Interviewer: A glutamate in one loop of the target, a DUF2251 domain-containing protein from Bacteroidota, sits among a tyrosine and arginines from our antibody Fv.

The target sequence is: MKMYIYEEEIFYPGKDIFIDSTADNENAVVFEDNEETGYFYAVERSDGLEILDALHIYNVKNIVDKDKPSTLKILWSEDESIALLSINDYYHAHFDFKSKAGYCRTGFPENGSWAKVKERELTDDLLESISKK

The starting heavy and light chains are: VH: QVQLVQSGAEVKKPGASVKVSCKASGYTFTRHLINWVRQAPGQGLEWMGLINANSGDTNYAQKLQGRVTMTTDTSTSTAYMELRSLRSDDTAVYYCARNHHFSVLRYWGQGTLVTVSS VL: DIQMTQSPSSLSASVGDRVTITCKASQNILPLFGWYQQKPGKAPKRLIYSAILLSSGVPSRFSGSGSGTEFTLTISNLQPEDFATYYCQQAFSYPWTFGQGTKLEIK

Predicted starting complex, target first:
């Protein structure tokens, strides 16, 4: 499956940032660093941004090298059913809007009502299966 | 060093309006949401609504829809909350508070007592 | 709207005690949740964010747990300064809602 970069930003972990990406089919994601955590969200654009799912990416207090810039990318599949989050070319999180699933490296938090898959850990095997589709 | 400093206490009669200010410092004002929360004497916390300082977009609590207006002045980094058609049960301490979009309220103003009495 | 049901509404405890306050959400809110402490005449102070993370400057005797629909604030080795009112809040969907509060009083 081919992935396309929709958003690319330079940021510093712990220096707040809010980056949204809305695909043409209205599937939408947000990355937010709120000075304390980094999270990747699946959202619905109705009367504002309603959260469908949330994936933990990092705690700012645990980041080494916060003074170095990081490159954030949000990628979408060609059919806009899959969103990927990359930081410094490392994939941290994945939403599948077709199967209603969210995965991140920490596996946190447990799925909410939107997500249909209870296993939350993003593995290299999962990423390989996406690229081969 | 994030600070939210609110305007002073006010006494109003029923039917009047009140406009509370909240001056922000120590962060980039246009990157954050300003929320308004009130607390009647001896009661819990009630969320009133928010404003996005960048876009000016608002989201109001349904029970206050039509009586409340929230605005910002980006040149002074100040948020405003105006409540119209005041009633005695609008007597409360009014707080401004800042959050990021998807987190609980981190920074709070000192509060503004609004007393509505005949 | 998401209802946040906080229990108990009040409790009495002694210095050195361990106390637990519970907040239940009417639906799954992920860990988009926090706890506040409020003393009379003061603004609320955030204790816990993201359900389990301790705010800077908050003593380690405070802890948060839970995700989904049930959340717990635990205060171990209760100190005189901990006698206050505690509120939970959800940050999952608007309107944002608070629990009704728990007044913690010294015995």
């Amino acid at each position: 499956m081919k992935m396309y970069i929709y958003e690319e930003e330079i940021f510093y972990p712990g220096k707040d940032i809010f980056i949204d990406s809305t695909a043409d089919n209205e599937n939408a994601v947000v990355f937010e660093d709120n000075e304390e955590t980094g999270y990747f969200y699946a959202v619905e654009r109705s009367d504002g941004l309603e959260i469908l799912d949330a994936l933990h990416i990092y705690n700012v207090k645990n980041i080494v090298d916060k003074d170095k810039p990081s490159t954030l990318k949000i990628l979408w599949s060609e059919d806009e059913s899959i969103a990927l989050l990359s930081i410094n070319d490392y994939y941290h999180a994945h939403f599948d809007f077709k199967s209603k699933a969210g995965y991140c490296r920490t596996g946190f938090p447990e799925n909410g009502s939107w997500a249909k898959v209870k296993e939350r850990e993003l593995t290299d095997d999962l990423l390989e299966s996406i690229s081969k589709k | 060093q994030v600070q939210l400093v609110q305007s002073g206490a006010e006494v109003k009669k029923p039917g009047a309006s009140v406009k509370v200010s909240c001056k922000a410092s120590g962060y980039t004002f246009t990157r954050h949401l300003i929320n308004w929360v009130r607390q009647a004497p001896g009661q819990g916390l009630e969320w009133m609504g928010l404003i996005n300082a960048n876009s000016g977009d608002t989201n109001y609590a349904q029970k206050l829809q039509g009586r409340v207006t929230m605005t910002t002045d980006t040149s002074t980094s100040t948020a405003y909350m105006e409540l119209r058609s005041l009633r005695s049960d609008d007597t409360a301490v009014y707080y401004c508070a800042r959050n990021h979009h998807f987190s609980v309220l981190r920074y709070w103003g000192q509060g503004t007592l609004v007393t509505v009495s005949s | 709207d998401i209802q946040m049901t906080q229990s108990p509404s009040s409790l009495s405890a002694s210095v050195g005690d361990r106390v637990t306050i519970t907040c239940k959400a009417s639906q799954n809110i992920l860990p988009l949740f926090g706890w506040y402490q409020q003393k009379p005449g003061k603004a609320p102070k955030r204790l816990i964010y993201s359900a389990i993370l301790l705010s800077s400057g908050v003593p380690s005797r405070f802890s948060g747990s839970g995700s989904g629909t049930e959340f717990t604030l635990t205060i171990s080795n209760l100190q005189p300064e901990d006698f206050a009112t505690y509120y939970c809040q959800q940050a999952f969907s608007y309107p944002w809602t608070f629990g009704q509060g728990t007044k913690l009083e010294i015995k």

How should we read what follows?

Designer: Every structure and every change in binding is computed, with nothing measured at the bench. Numbering runs sequentially along each chain, without an antibody scheme. That glutamate is target Glu36, part of an acidic loop beside strands bearing aromatic and aliphatic side chains.

Interviewer: The first round is heavy Ser103Asp/light Tyr49Trp. The serine grazes target Asn34, and the tyrosine rests against target Glu36. What is the predicted consequence for binding?

Designer: It becomes much weaker, so we keep the starting design. The tryptophan touches target Asn34 and Thr37 and hydrogen-bonds to Glu36, but the aspartate brings a negative charge near that same glutamate. Repulsion is a plausible cause, though the bulkier ring could also contribute.

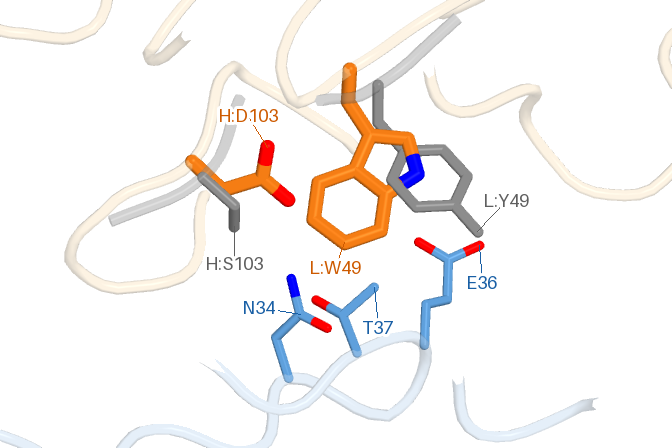
Light Tyr49Trp and heavy Ser103Asp are shown with target Asn34, Glu36 and Thr37, with old side chains gray, new ones orange and target residues blue. The close-ups each come from a single predicted structure, whose polar contacts are dashed; a bond that most other predictions lack is treated as absent in the text.

Interviewer: Light Phe92, in CDR-L3, lies against target Ile51. How would you characterise Phe92Ser?

Designer: Predicted binding is impaired, and the substitution is dropped. Serine hardly reaches the isoleucine, and although hydrogen bonds come and go elsewhere, the likely cost is the loss of a ring covering a hydrophobic side chain.

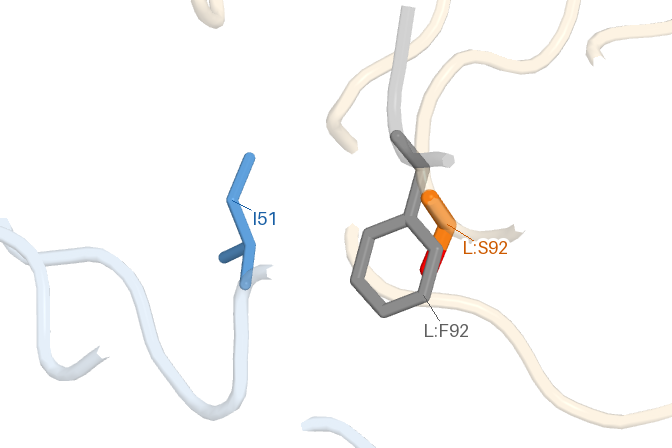
Light Phe92Ser is shown with target Ile51.

Interviewer: Next is heavy Phe102Leu/light Pro31Ile. The phenylalanine nestles among target Phe18, Val30, Tyr41, Leu49 and Ile51, its backbone bonded to Glu32. The proline touches target Phe108 and Pro109. Would you expect the hold to loosen?

Designer: Yes, it is predicted to loosen greatly, and neither is kept. No reliable binding arrangement emerges, so there are no new contacts to read. Leucine may underfill the hydrophobic patch, or isoleucine may disturb CDR-L1; this pair cannot tell us which.

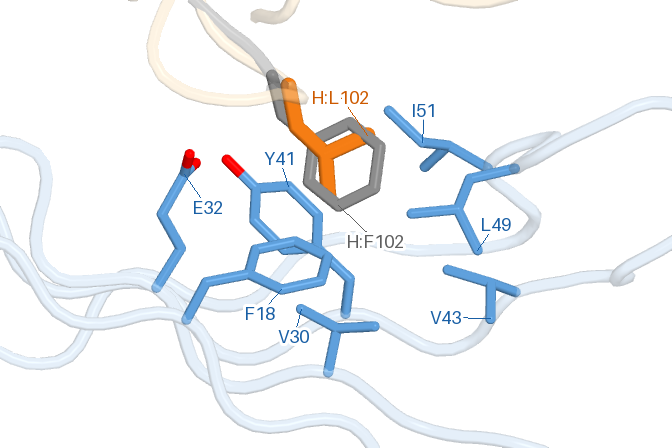
Heavy Phe102Leu is shown with target Phe18, Val30, Glu32, Tyr41, Val43, Leu49 and Ile51.

Interviewer: Light Leu53, in CDR-L2, leans on target Asn59. What do you predict for engagement with Leu53Thr?

Designer: Probably far weaker engagement, so leucine stays. Threonine leaves Asn59 and only brushes target Thr37, while light Phe92 comes away from target Ile51. The shorter side chain may let the light chain settle differently.

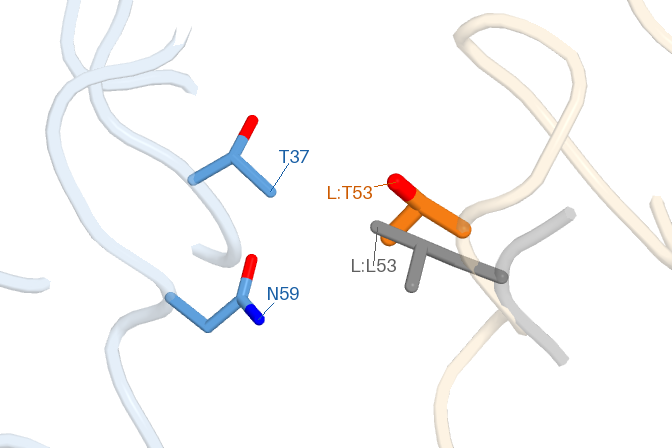
Light Leu53Thr is shown with target Thr37 and Asn59.

Interviewer: In CDR-L1, light Asn28 touches target Gly112, and light Leu32 touches target Ile51. What is your verdict on Asn28Phe/Leu32Tyr?

Designer: Strongly unfavourable in the prediction, and both are discarded. The antibody finds no dependable placement. Adding aromatic rings may crowd this loop against the target, but neither can be blamed individually.

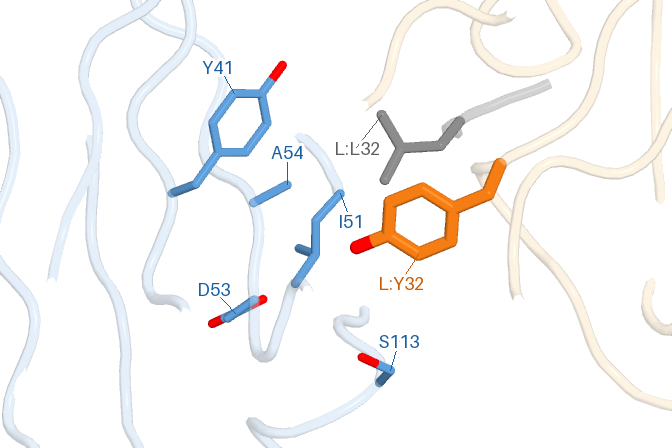
Light Leu32Tyr is shown with target Tyr41, Ile51, Asp53, Ala54 and Ser113.

Interviewer: Heavy His101 contacts target Phe18 and bonds through its backbone to Glu32. Light Leu30 lies on target Asp53 and Gly112. Is heavy His101Gln/light Leu30Asn harmful or helpful?

Designer: It is predicted to be very harmful, so the starting design stands. The modelled complex is too uncertain to interpret. Swapping a ring and a hydrophobic side chain for polar amides could weaken packing at either place.

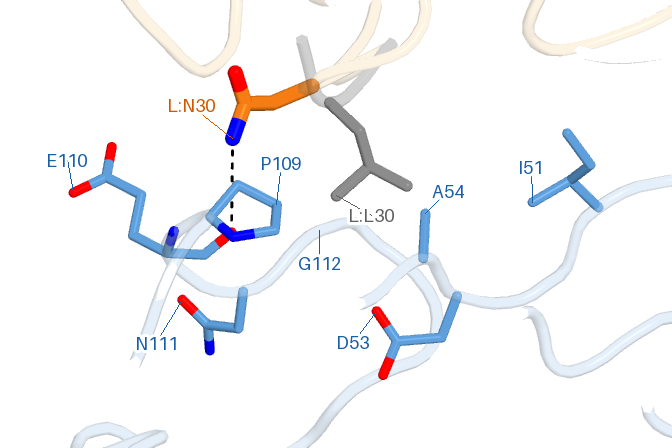
Light Leu30Asn is shown with target Ile51, Asp53, Ala54, Pro109, Glu110, Asn111 and Gly112.

Interviewer: Heavy Arg106, in CDR-H3, forms salt bridges with target Glu35 and Glu36. What does Arg106His do to binding?

Designer: Predicted binding is essentially unchanged, and arginine stays. Histidine loses the bridges and only skims Glu36. Exposed salt bridges often contribute little, and heavy Arg98 and light Arg46 may already supply enough positive charge here.

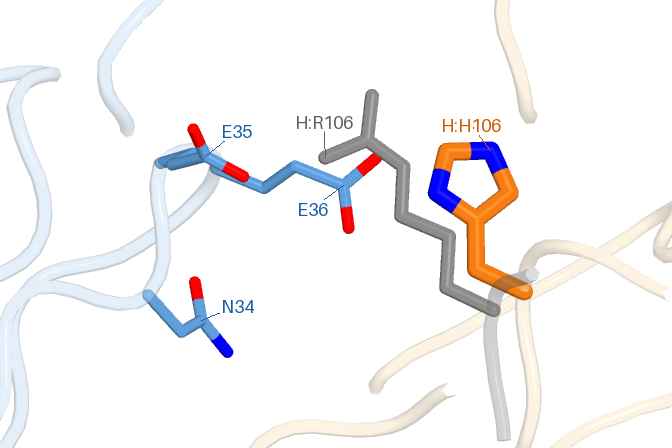
Heavy Arg106His is shown with target Asn34, Glu35 and Glu36.

Interviewer: Heavy Asn99, also in CDR-H3, makes no lasting contact with the target. How would you describe the outcome of Asn99Thr?

Designer: Predicted binding improves, and this becomes the best design so far. Threonine makes no lasting contact either, and heavy Phe102 even loses touch with target Phe18, so the contacts do not explain the gain. A beta-branched side chain might help shape the loop.

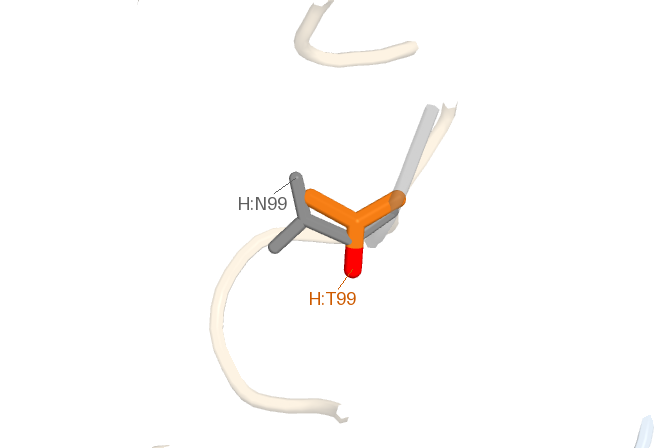
Heavy Asn99Thr is shown, with no target residue close enough to draw.

Interviewer: In that design, heavy Arg31 of CDR-H1 makes a salt bridge with target Asp16 and a hydrogen bond to its backbone. Would Arg31Lys loosen the hold?

Designer: No, the modelled hold is about the same, and the substitution is not adopted. Lysine reproduces both interactions, suggesting that either long, positive side chain suits this aspartate.

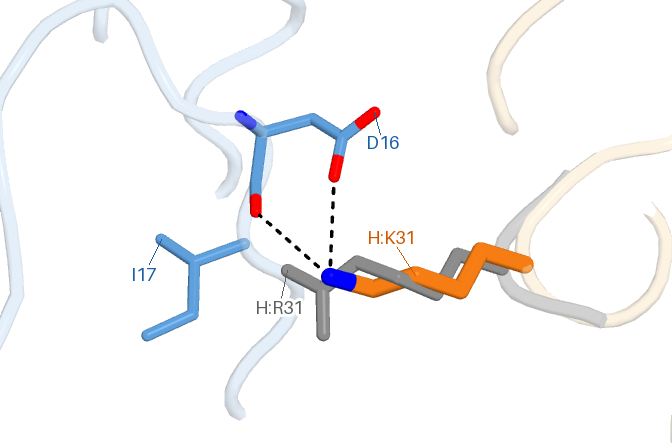
Heavy Arg31Lys is shown with target Asp16 and Ile17.

Interviewer: Light Ser55, in CDR-L2, has no regular partner on the target. What is your prediction for Ser55Ala?

Designer: Probably no change in engagement, so serine remains. Alanine also stays clear of the target. Elsewhere, heavy Arg106 picks up a salt bridge to target Glu35 and heavy His100 loses its bond to the backbone of target Asn34, with no evident net effect.

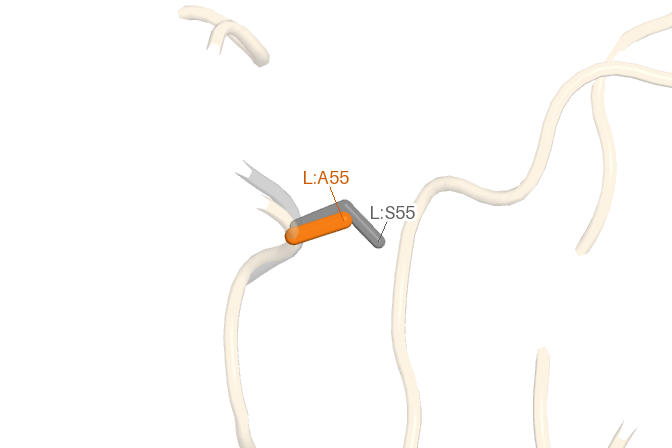
Light Ser55Ala is shown, with no target residue near enough to draw.

Interviewer: Now heavy Arg31Lys/light Tyr49Ala. The arginine pairs with target Asp16, and the tyrosine, a framework residue, sits against target Glu36. What is the verdict?

Designer: Neutral; predicted binding is flat, and neither is carried forward. Lysine keeps the salt bridge but not the backbone bond. Alanine scarcely meets Glu36, while light Leu53 moves onto it and light Ser50 contacts target Tyr39. The ring seems dispensable, perhaps because its neighbours compensate.

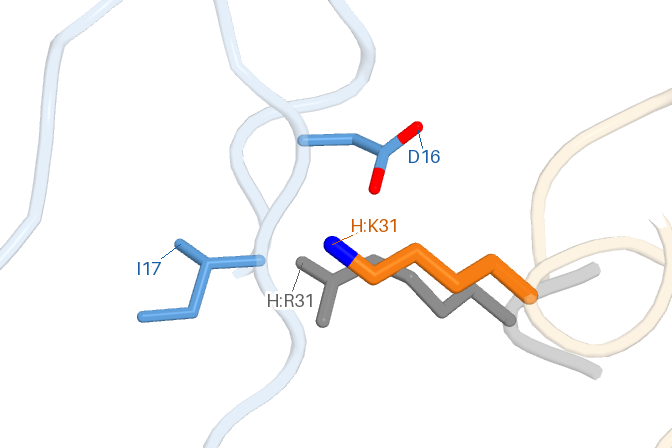
Heavy Arg31Lys is shown beside target Asp16 and Ile17.

Interviewer: Staying with that tyrosine against target Glu36, is light Tyr49Lys helpful or harmful?

Designer: Very harmful by prediction, so tyrosine is retained. Lysine forms a salt bridge with Glu36 and hydrogen bonds to target Asn34 and Thr37, while heavy His100 loses its bond to the Asn34 backbone. These contacts hardly explain so large a drop. Since alanine is tolerated, lysine may bring a cost of its own, such as a partly buried charge near light Arg46.

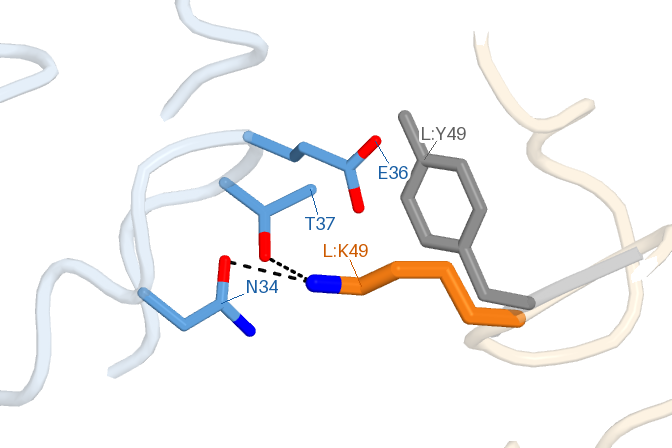
Light Tyr49Lys is shown with target Asn34, Glu36 and Thr37.

Interviewer: Heavy Leu105, in CDR-H3, has no persistent target contact, and light Ile52, in CDR-L2, just brushes target Phe108. What follows from heavy Leu105Ile/light Ile52Thr?

Designer: Predicted binding becomes stronger, and both join Asn99Thr in the best design so far. Neither new side chain holds on to the target, but the backbone of heavy Phe102 gains a hydrogen bond to target Tyr41. The benefit may come from how the loops sit, and it cannot be assigned to either substitution alone.

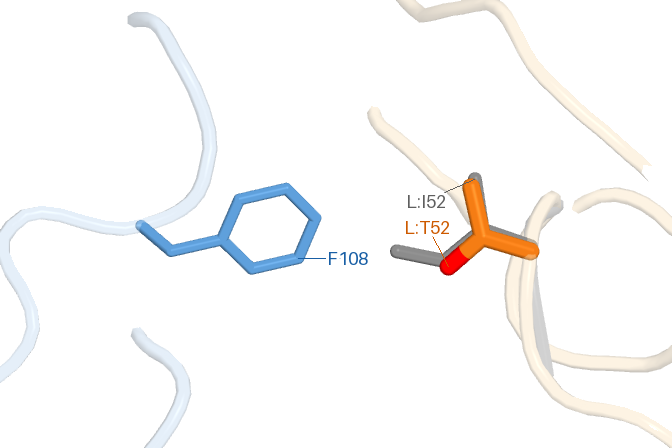
Light Ile52Thr is shown with target Phe108.

Interviewer: Light Pro31 lies against target Phe108 and Pro109. How would you characterise Pro31Asp?

Designer: Binding improves in the prediction, and the aspartate is carried forward. It stays against Pro109 and hydrogen-bonds to target Tyr39 and His56. Light Leu30 gains contact with target Ala54 and Pro109, and light Leu32 with Tyr39, although the recent bond from heavy Phe102 to Tyr41 disappears. A carboxylate can accept hydrogen bonds from tyrosine and histidine, which the side chains of proline and isoleucine cannot, and that probably seats CDR-L1 better.

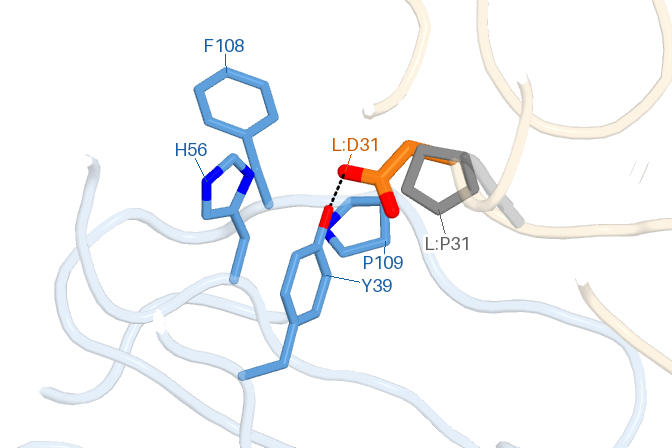
Light Pro31Asp is shown with target Tyr39, His56, Phe108 and Pro109.

Interviewer: Heavy Arg31 still engages the side chain and backbone of target Asp16. Would you expect Arg31Lys to loosen the hold in this setting?

Designer: No, the predicted hold is much the same, and arginine stays. Lysine preserves both interactions, again suggesting that the two are interchangeable. Light Asn28 loses a bond to the backbone of target Asn111 without apparent cost.

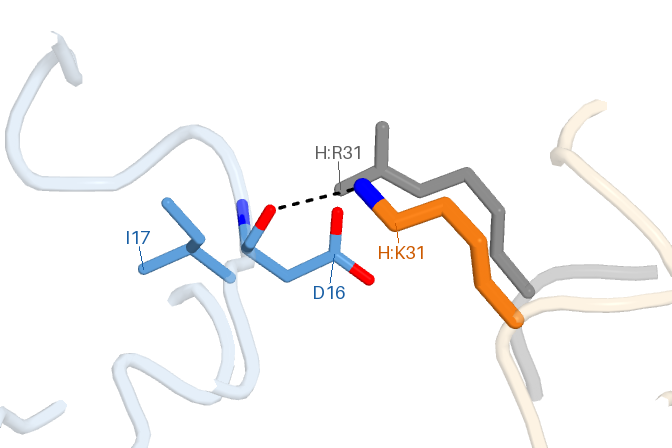
Heavy Arg31Lys is shown next to target Asp16 and Ile17.

Interviewer: In the best design so far, light Asn28 makes that Asn111 bond and touches target Gly112, while light Leu32 rests on target Tyr39 and Tyr41. What do you predict for Asn28Thr/Leu32Glu?

Designer: Probably much weaker engagement, and the pair is rejected. Threonine shifts to target Ser113, glutamate lies against target Ile51, and light Asp31 loses its bond to target His56. A charge on a hydrophobic surface is a likely cost, but the threonine may share responsibility.

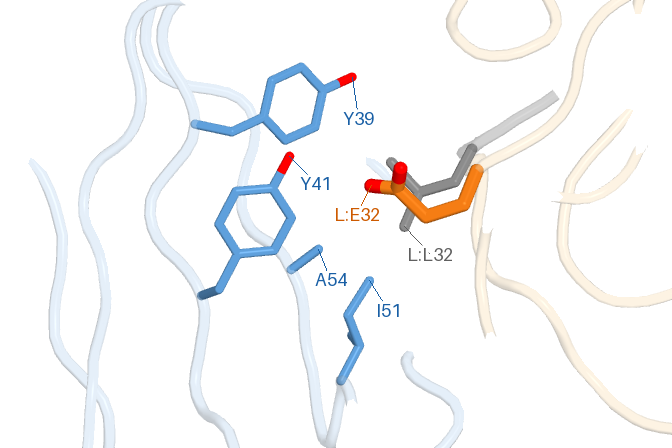
Light Leu32Glu is shown with target Tyr39, Tyr41, Ile51 and Ala54.

Interviewer: Which design comes out best overall?

Designer: The one carrying heavy Asn99Thr/Leu105Ile and light Pro31Asp/Ile52Thr. It is predicted to bind far better than the start, with a confidently modelled interface.

Its sequences are: VH: QVQLVQSGAEVKKPGASVKVSCKASGYTFTRHLINWVRQAPGQGLEWMGLINANSGDTNYAQKLQGRVTMTTDTSTSTAYMELRSLRSDDTAVYYCARTHHFSVIRYWGQGTLVTVSS VL: DIQMTQSPSSLSASVGDRVTITCKASQNILDLFGWYQQKPGKAPKRLIYSATLLSSGVPSRFSGSGSGTEFTLTISNLQPEDFATYYCQQAFSYPWTFGQGTKLEIK

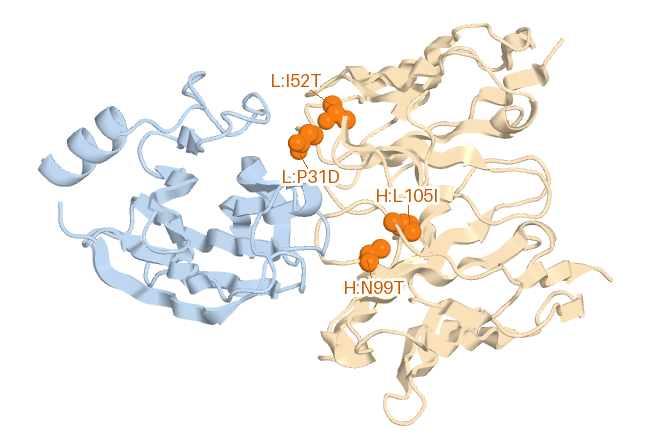
The whole final complex is shown with the target pale blue, the binder pale orange and the side chains that differ from the start as orange spheres.

Interviewer: So what does this target want from a binder?

Designer: The predictions favour hydrophobic cover for its strands. Heavy Phe102 sits among target Val30, Tyr41, Leu49 and Ile51, with heavy His101 on Phe18 and both backbones bonded to Glu32. Light Leu30, Leu32 and Phe92 extend that cover, and light Leu53 meets target Asn59. Of these, only Phe92 and Leu53 are changed alone, and both fare better than their small polar replacements.

The models also favour a hydrogen-bond acceptor, aspartate, at light 31, facing target Tyr39 and His56. Target Asp16 takes arginine or lysine at heavy 31, alongside heavy His32 and His100. Heavy Arg98 and light Arg46 pair with target Glu35 and Glu36, while the bridge from heavy Arg106 appears optional. Away from direct contact, threonine is preferred at heavy 99, as is heavy Ile105 together with light Thr52.

The predictions argue against lysine at light 49, despite its extra bonds. More tentatively, because these come only in pairs, they discourage an acid at heavy 103, a smaller side chain at heavy 102, and bulky or charged replacements at light 28 and 32.